# Mutating a nanobody against 5-hydroxyisourate hydrolase

The target is bacterial 5-hydroxyisourate hydrolase.

Target sequence: MSKISTHALDLTRGRPAAGLGVRLLHQGKLLTEITTNADGRSEAPLALDPATGDYQIEFSVGPYYRQLGIDSPFLETVPIAFRVTAGESYHIPLSFTPWAYSTYRGS

Starting nanobody, numbered sequentially along the chain: QVQLVESGGGLVQAGGSLRLSCAASGSIDGYAVYGWYRQAPGKQRELVAAIIGGGIPIYADSVKGRFTLSRDNAKNTVYLQMNSLKPEDTAVYYCNVLDEGGYWGQGTQVTVSS

Modelled complex:
């Protein structure tokens, strides 16, 4: 069973990003909206057996830092667009500060 | 279960250089984030630099162009080369490995005299 998953890492505080809003869109339409758990992950995969097509994960970095009392005047919503081939799994983590982020296709 | 040992701190004059090392032991995910943080007296701990796996390092604005983060995956060791040091770089420097949770070293003091 293939999946789309994520893992959010708060580099400002050096810990997993708990309480980060994450949205998964397929061809512009919202499929899933979650808040990350204590480990910086979703409790369930963002999608199971995703269809082939264009996807975007949106990370609400601005609101996340503001709820912690940390100024975040630059990054607000971080979008990561990617293509999916049905039958393949995609792990799309995010490591971020208010000013920079990094992602890659993980395992 | 991860242990981190920092070394390379010390006293240096402004304009000088230091190289910090952080040796990690234990089982570490190949995609873990390695980072250096610092805490000056009376201030909150702040990110200095971090790197994911083989990716491009992220640096705090205050150290860009002066500090270089590198990683030796074979030795599970990250290095922070600190050039053109300024008195405001004075702090305890902590190594961090961010995986499922976060692991912190005990810190190494860097003091930059004017």
């Amino acid at each position: 069973m293939s999946k789309i998953s994520t893992h959010a890492l708060d580099l400002t505080r050096g810990r997993p990003a708990a309480g980060l809003g994450v949205r998964l869109l397929h061809q512009g339409k919202l499929l899933t909206e979650i808040t990350t758990n204590a480990d910086g992950r979703s409790e369930a995969p963002l999608a199971l057996d995703p269809a082939t097509g264009d996807y975007q994960i949106e990370f609400s970095v601005g609101p996340y830092y503001r709820q912690l009392g940390i100024d975040s005047p630059f990054l607000e919503t971080v979008p990561i667009a990617f293509r999916v081939t049905a039958g393949e799994s995609y792990h799309i983590p995010l490591s971020f500060t208010p000013w920079a982020y990094s992602t890659y296709r993980g395992s | 279960q991860v242990q981190l040992v920092e070394s390379g701190g010390g006293l240096v004059q402004a304009g000088g250089s230091l190289r910090l090392s952080c040796a990690a032991s234990g089982s570490i995910d190949g995609y873990a984030v390695y980072g250096w943080y610092r805490q000056a007296p009376g201030k909150q701990r702040e990110l200095v630099a971090a790197i994911i796996g083989g990716g491009i390092p992220i640096y705090a604005d205050s150290v860009k162009g002066r500090f270089t983060l590198s990683r030796d995956n074979a030795k599970n060791t990250v290095y922070l080369q600190m050039n053109s040091l300024k008195p405001e770089d004075t702090a305890v420097y902590y190594c961090n490995v961010l995986d499922e949770g976060g692991y912190w070293g005990q810190g190494t003091q860097v003091t930059v005299s004017s």

All structures and effects on binding here come from computation, not experiment.

## 1. N96Y + L98P

This variant is predicted to weaken binding relative to the starting nanobody, our first incumbent. In CDR3, L98 lies against target L9, G14, R15 and P16, while N96 only grazes target G14. The variant has no reliable pose. Proline may cost both leucine's reach and the loop's shape, though the tyrosine could share the blame.

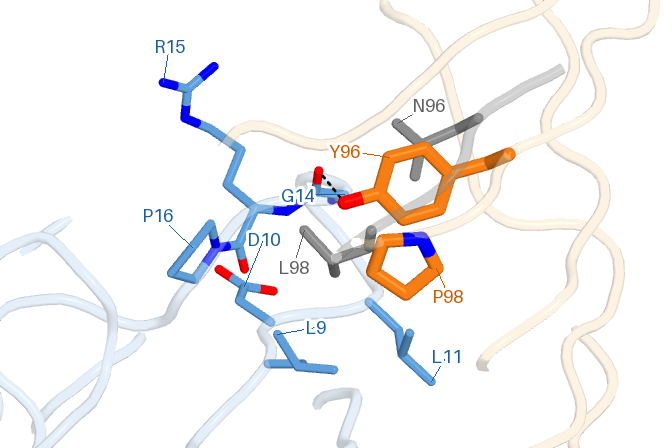
L98P and N96Y near target L9, G14, R15 and P16, with old side chains gray, new ones orange and target residues blue. Each close-up shows one of several predicted models, with close polar atoms joined by dashes; only those that persist from model to model count as bonds in the text.

## 2. Y31P + G101L

Weaker binding is predicted for this pair. The CDR1 ring of Y31 rests on target Y104, and G101 in CDR3 skims target P16. Removing the ring or restricting a flexible glycine position could hurt, but the placement is too uncertain to tell.

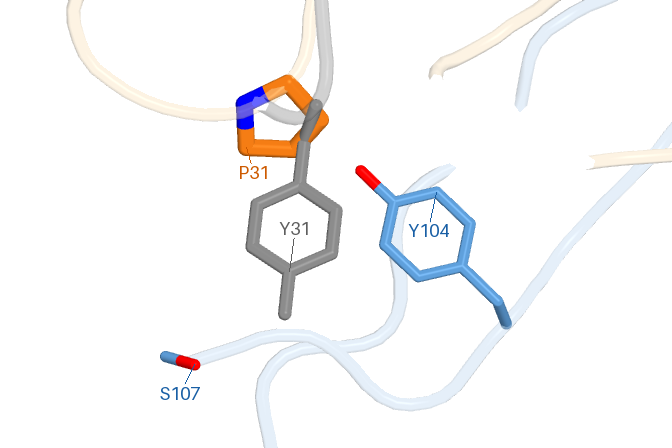
Y31P near target Y104 and S107, overlaid on the earlier design's pose.

## 3. I58V + D99V + E100D

Predicted binding is essentially unchanged, so the incumbent stays. Shortening I58 in CDR2 gives up its packing on target A100 and Y101, while position 99 remains marginal. D100 keeps the salt bridge to target R41 and avoids the close approach to negatively charged target D39. A loss and a gain may be cancelling.

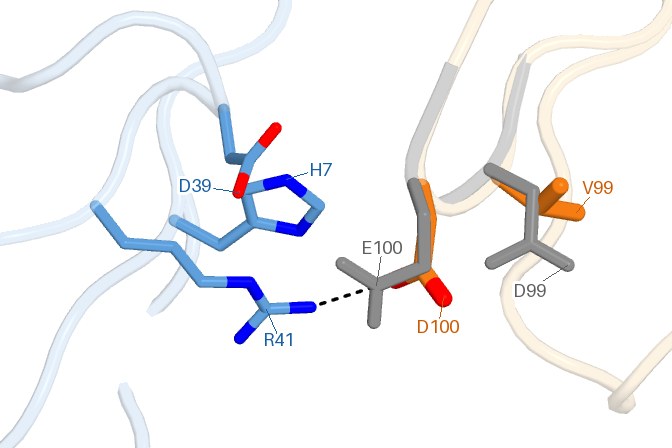
E100D and D99V near target H7, D39 and R41.

## 4. I52F + N96D + G101E

Together these are predicted to weaken binding. I52 in CDR2 sits against target S95 and Y104, where a rigid ring may fit poorly. The other mutations add negative charge at the interface edge. No dependable pose emerges to separate these effects.

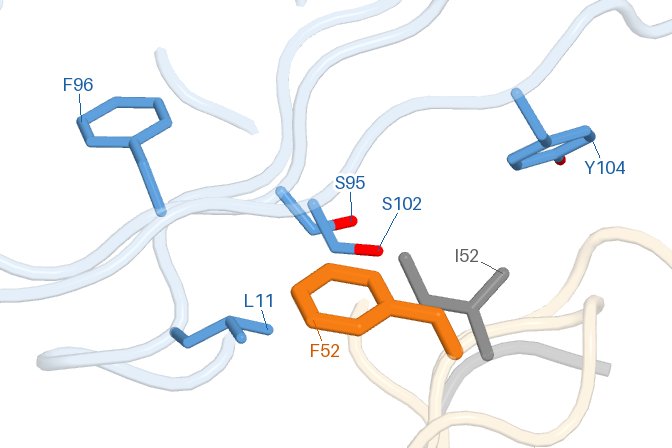
I52F near target L11, S95 and Y104, overlaid on the earlier design's pose.

## 5. Y31A + V33K + A50G

The prediction is weaker binding. V33 in CDR1 and A50 in CDR2 both touch target L11, and Y31 meets target Y104. The new contacts are unknown, but trimming nonpolar surface and putting lysine beside a leucine plausibly suits this patch badly.

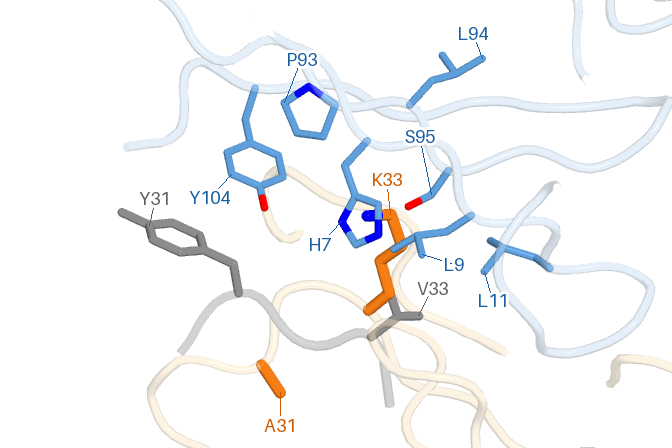
V33K and Y31A near target L9, L11 and Y104, overlaid on the earlier design's pose.

## 6. I52L + E100D

These conservative swaps leave predicted binding about level, and neither is kept. Leucine branches farther from the backbone than isoleucine, and position 52 trades target S95 and Y104 for target L11 and S102. D100 again pairs with target R41. This looks like an even exchange of contacts.

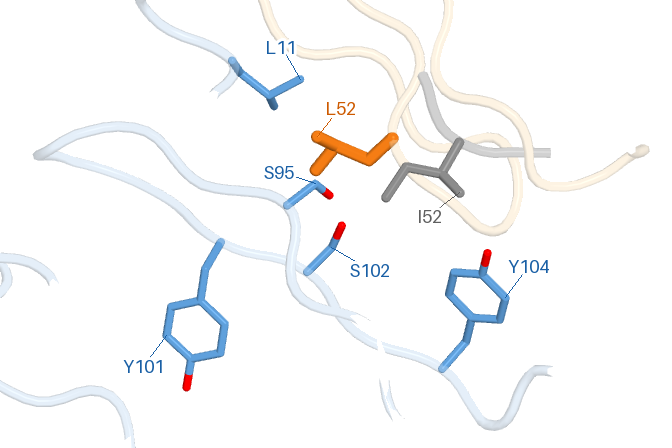
I52L near target L11, S95, S102 and Y104.

## 7. I52S + I58A

Binding is predicted to weaken. These CDR2 isoleucines cover target S95 and Y104 (from I52) and target A100 and Y101 (from I58). Shrinking both probably removes too much hydrophobic surface, although the variant cannot be placed with confidence.

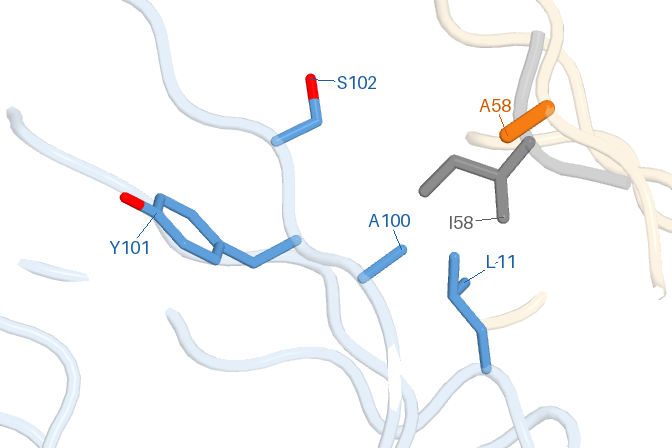
I58A near target A100 and Y101, overlaid on the earlier design's pose.

## 8. Y31F + I58P + G101H

This combination is also predicted to weaken binding. Phenylalanine preserves the ring that meets target Y104, so suspicion falls more on proline at 58, opposite target A100 and Y101, or on added bulk at 101. Without a trustworthy pose, that remains a guess.

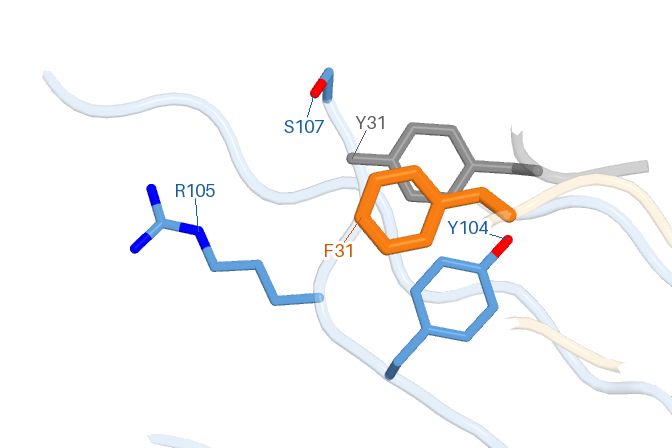
Y31F near target Y104, R105 and S107.

## 9. A32E + I52L + G102A

This variant is predicted to strengthen binding greatly and becomes the incumbent. In CDR1, A32 has no steady partner, whereas E32 hydrogen-bonds to target H7 and lies against target H7 and L9. L52 keeps target S95 and Y104 and adds target P93, L94 and T103. In CDR3, the new methyl of A102 rests on target R15.

Elsewhere, I58 gains target L11, E100 packs against target D39, and Y31 leaves target Y104. A carboxylate reaching a histidine is an attractive explanation, especially as I52L brings no gain in variant 6, but no mutation is isolated here.

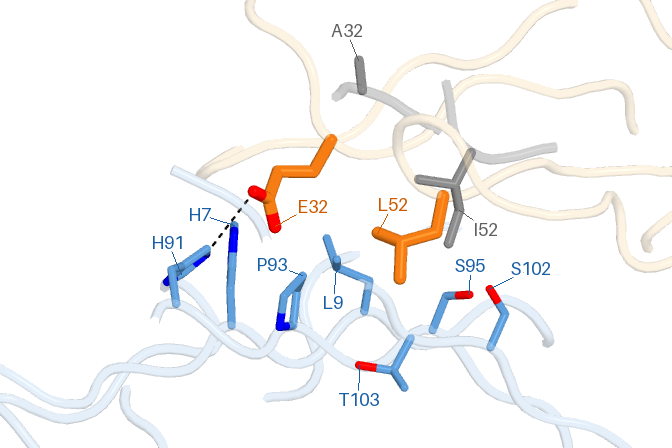
I52L and A32E near target H7, L9, P93 and S95.

## 10. E32W + G53R + L98F

A large drop in binding is predicted. Tryptophan removes the carboxylate that bonds to target H7, phenylalanine enlarges the residue on target L9, G14 and R15, and arginine replaces a CDR2 glycine near target Y104. Crowding is plausible, but no reliable pose confirms it.

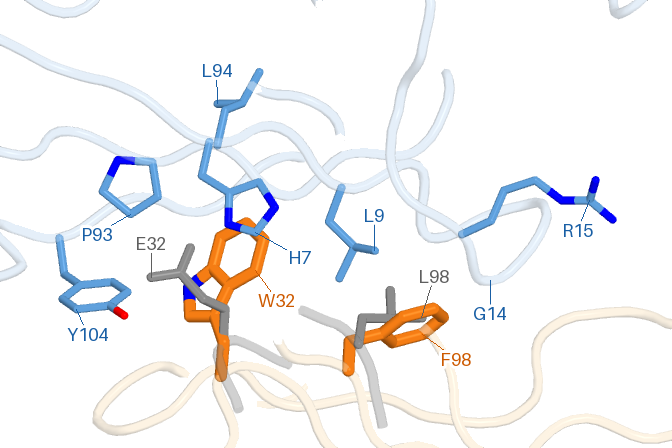
L98F and E32W near target H7, L9, G14 and R15.

## 11. N96Y + G101N

The pair is predicted to weaken binding. Y96 reaches farther than asparagine, packing on target G14 and hydrogen-bonding to the backbone of target G14 and R15, while N101 finds no steady partner. However, framework Y37 loses its bond to target G14, L98 slips off that glycine, and D99 loses its backbone bond to target H7. The new contacts seem to displace more useful ones.

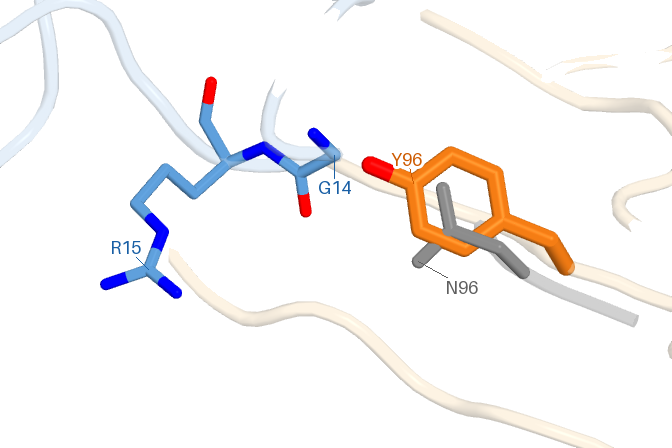
N96Y beside target G14 and R15.

## 12. G54L + E100D

Predicted binding strengthens, making this the new incumbent. In CDR2, leucine packs against target Y104, which glycine only brushes. D100 retains glutamate's contacts, both the salt bridge to target R41 and the proximity to target D39. The added packing could explain the gain, but so could a subtler fit of the shorter acid.

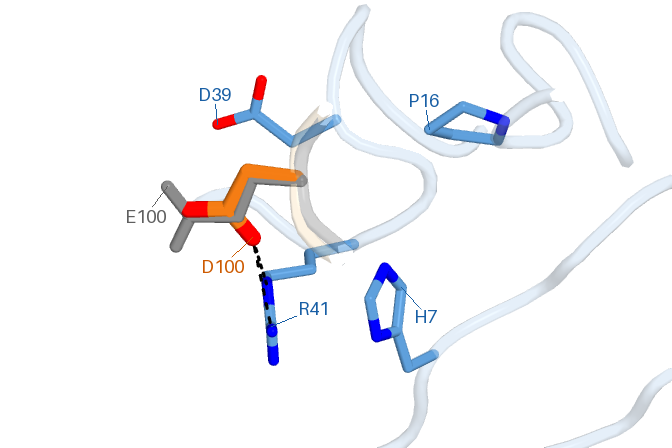
E100D near target D39 and R41.

## 13. G53A + L54T + G101T

These mutations are predicted to weaken binding. Locally little changes: T54 still meets target Y104, and positions 53 and 101 stay peripheral. Although D100 gains a hydrogen bond to target H7, V33 loses target L9, A50 loses target L11 and L52 loses target P93. Replacing the glycines may shift the loops and loosen this hydrophobic packing.

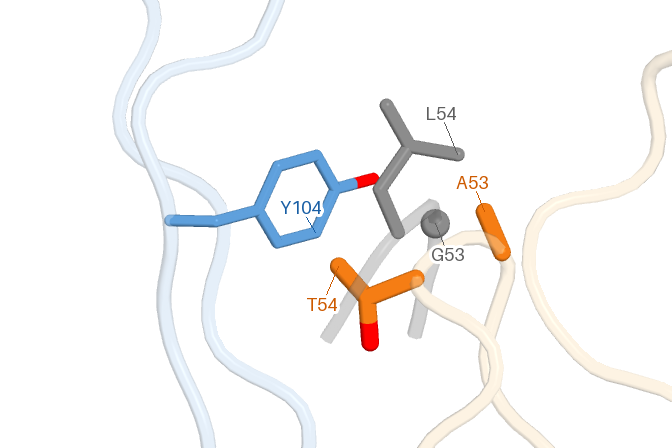
L54T and G53A beside target Y104.

## 14. L52P + G101D

No appreciable change in binding is predicted, and the incumbent stands. Proline gives up leucine's broad packing around target P93, S95 and Y104, and D101 remains peripheral. E32 and V33 also lose packing. Possibly in compensation, Y31 hydrogen-bonds to target S107, the I56 backbone bonds to target S102, and L98 reaches target P16.

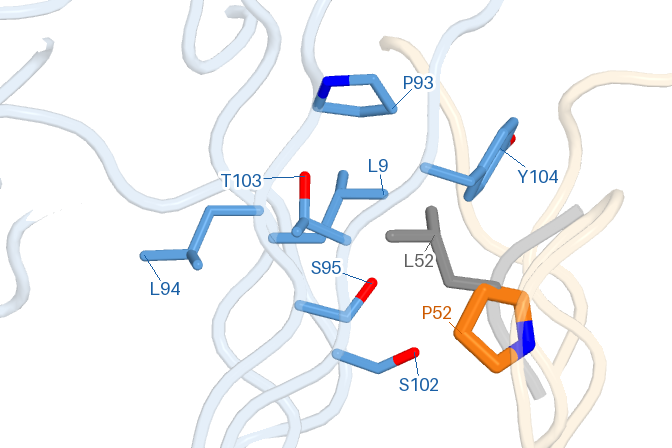
L52P near target P93, S95, S102 and Y104.

## 15. V33F + N96L

Here binding is predicted to weaken sharply. F33 touches target L9 and L11 just as valine does, and L96 settles on target G14. Meanwhile E32 loses target L9 and I58 loses target L11, suggesting that the bulk pushes neighbors away. New links from E32 to target H91 and D99 to target R41 evidently fail to compensate.

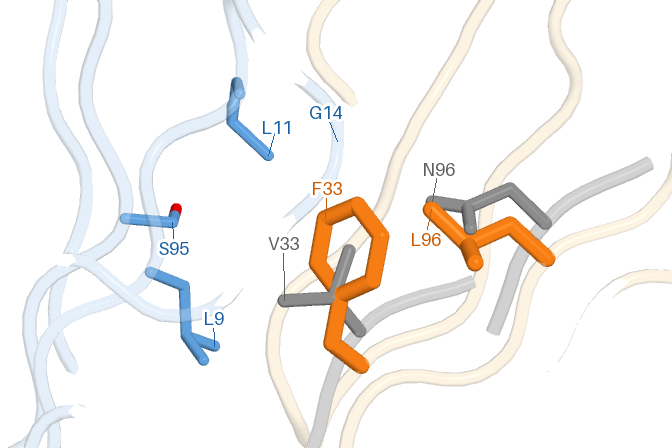
V33F and N96L near target L9, L11 and G14.

## 16. E32Q + L54F + L98S

Much weaker binding is predicted. Glutamine removes the charge beside target H7, serine strips away the hydrophobic side chain on target L9, G14 and R15, and phenylalanine adds bulk near target Y104. With the pose unresolved, their shares are unknown.

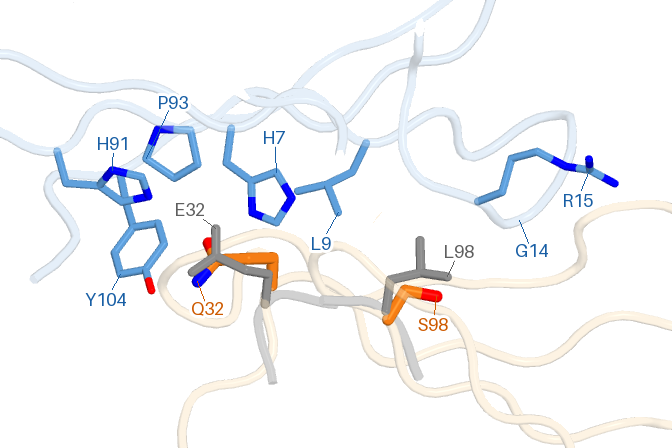
E32Q and L98S near target H7, L9 and R15, overlaid on the earlier design's pose.

## 17. V33F + L98M

This variant is predicted to weaken binding. M98 keeps leucine's partners and F33 adds target S95, yet E32 loses target L9, A50 loses target L11 and L52 loses target T103. The echo of variant 15 suggests that a ring at 33 disturbs the surrounding packing, though V33F is never tested alone.

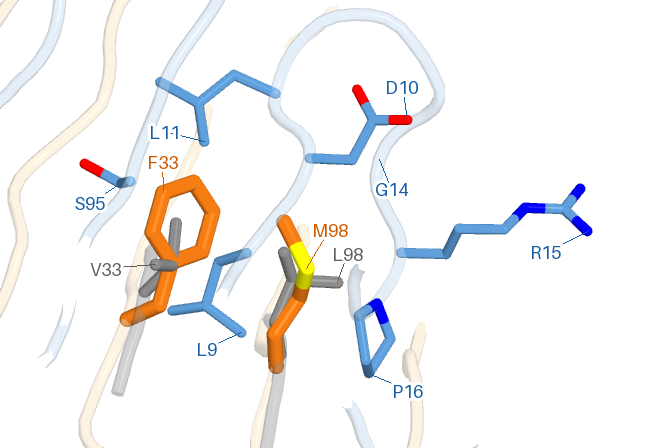
L98M and V33F near target L9, L11, R15 and S95.

## 18. Y34M + L54G

The pair is predicted to strengthen binding and replaces the incumbent. CDR1 position 34 has no steady target contact before or after, and restoring G54 gives up packing on target Y104, so the leucine is dispensable here. E32 gains a hydrogen bond to target H91 and D99 a salt bridge to target R41, while L52 loses target L94.

Methionine may reposition the loops indirectly. Both new links also appear in variants 15 and 17, however, so contacts alone do not explain the gain.

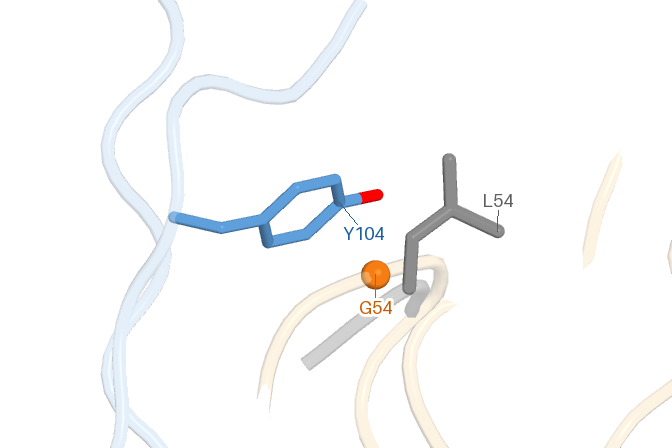
L54G beside target Y104.

## What the predictions favor

Variant 18 is the best design, carrying A32E + Y34M + I52L + E100D + G102A. It has a confidently modelled interface and is predicted to bind far more strongly than the starting nanobody.

Final sequence: QVQLVESGGGLVQAGGSLRLSCAASGSIDGYEVMGWYRQAPGKQRELVAAILGGGIPIYADSVKGRFTLSRDNAKNTVYLQMNSLKPEDTAVYYCNVLDDGAYWGQGTQVTVSS

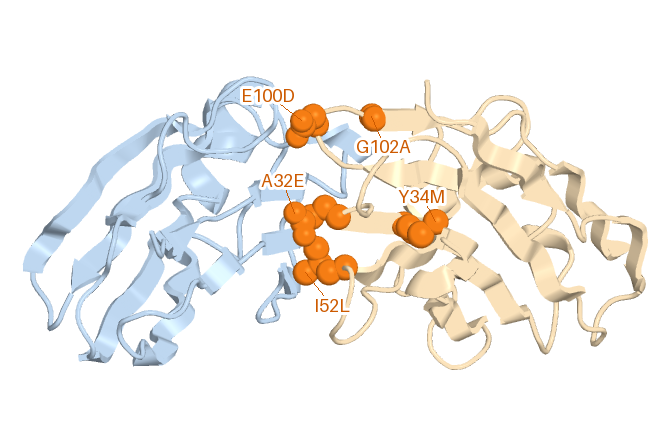
The final complex, with the target pale blue, the nanobody pale orange and side chains that differ from the start as orange spheres.

Around target L9, L11, G14 and R15, the predictions favor compact nonpolar side chains: the binder's V33, A50, L98 and A102. Framework Y37 hydrogen-bonds to the target backbone there, and framework W104 covers target G14. The binder's L52 and I58 extend the aliphatic surface across target P93, S95 and A100 through Y104, although proline is tolerated at 52 in one combination.

Acidic residues suit the polar sites, with binder E32 facing target H7 and H91, and binder D99 and D100 pairing with target R41.

The predictions discourage a ring at binder position 33, larger residues at 96, replacing L98, and shrinking 52 and 58 together. Glycine remains the safest choice at 53 and 101. Since every mutation is tested in combination, these preferences are inferences, but a new contact repeatedly looks like a poor bargain when its neighbors lose theirs.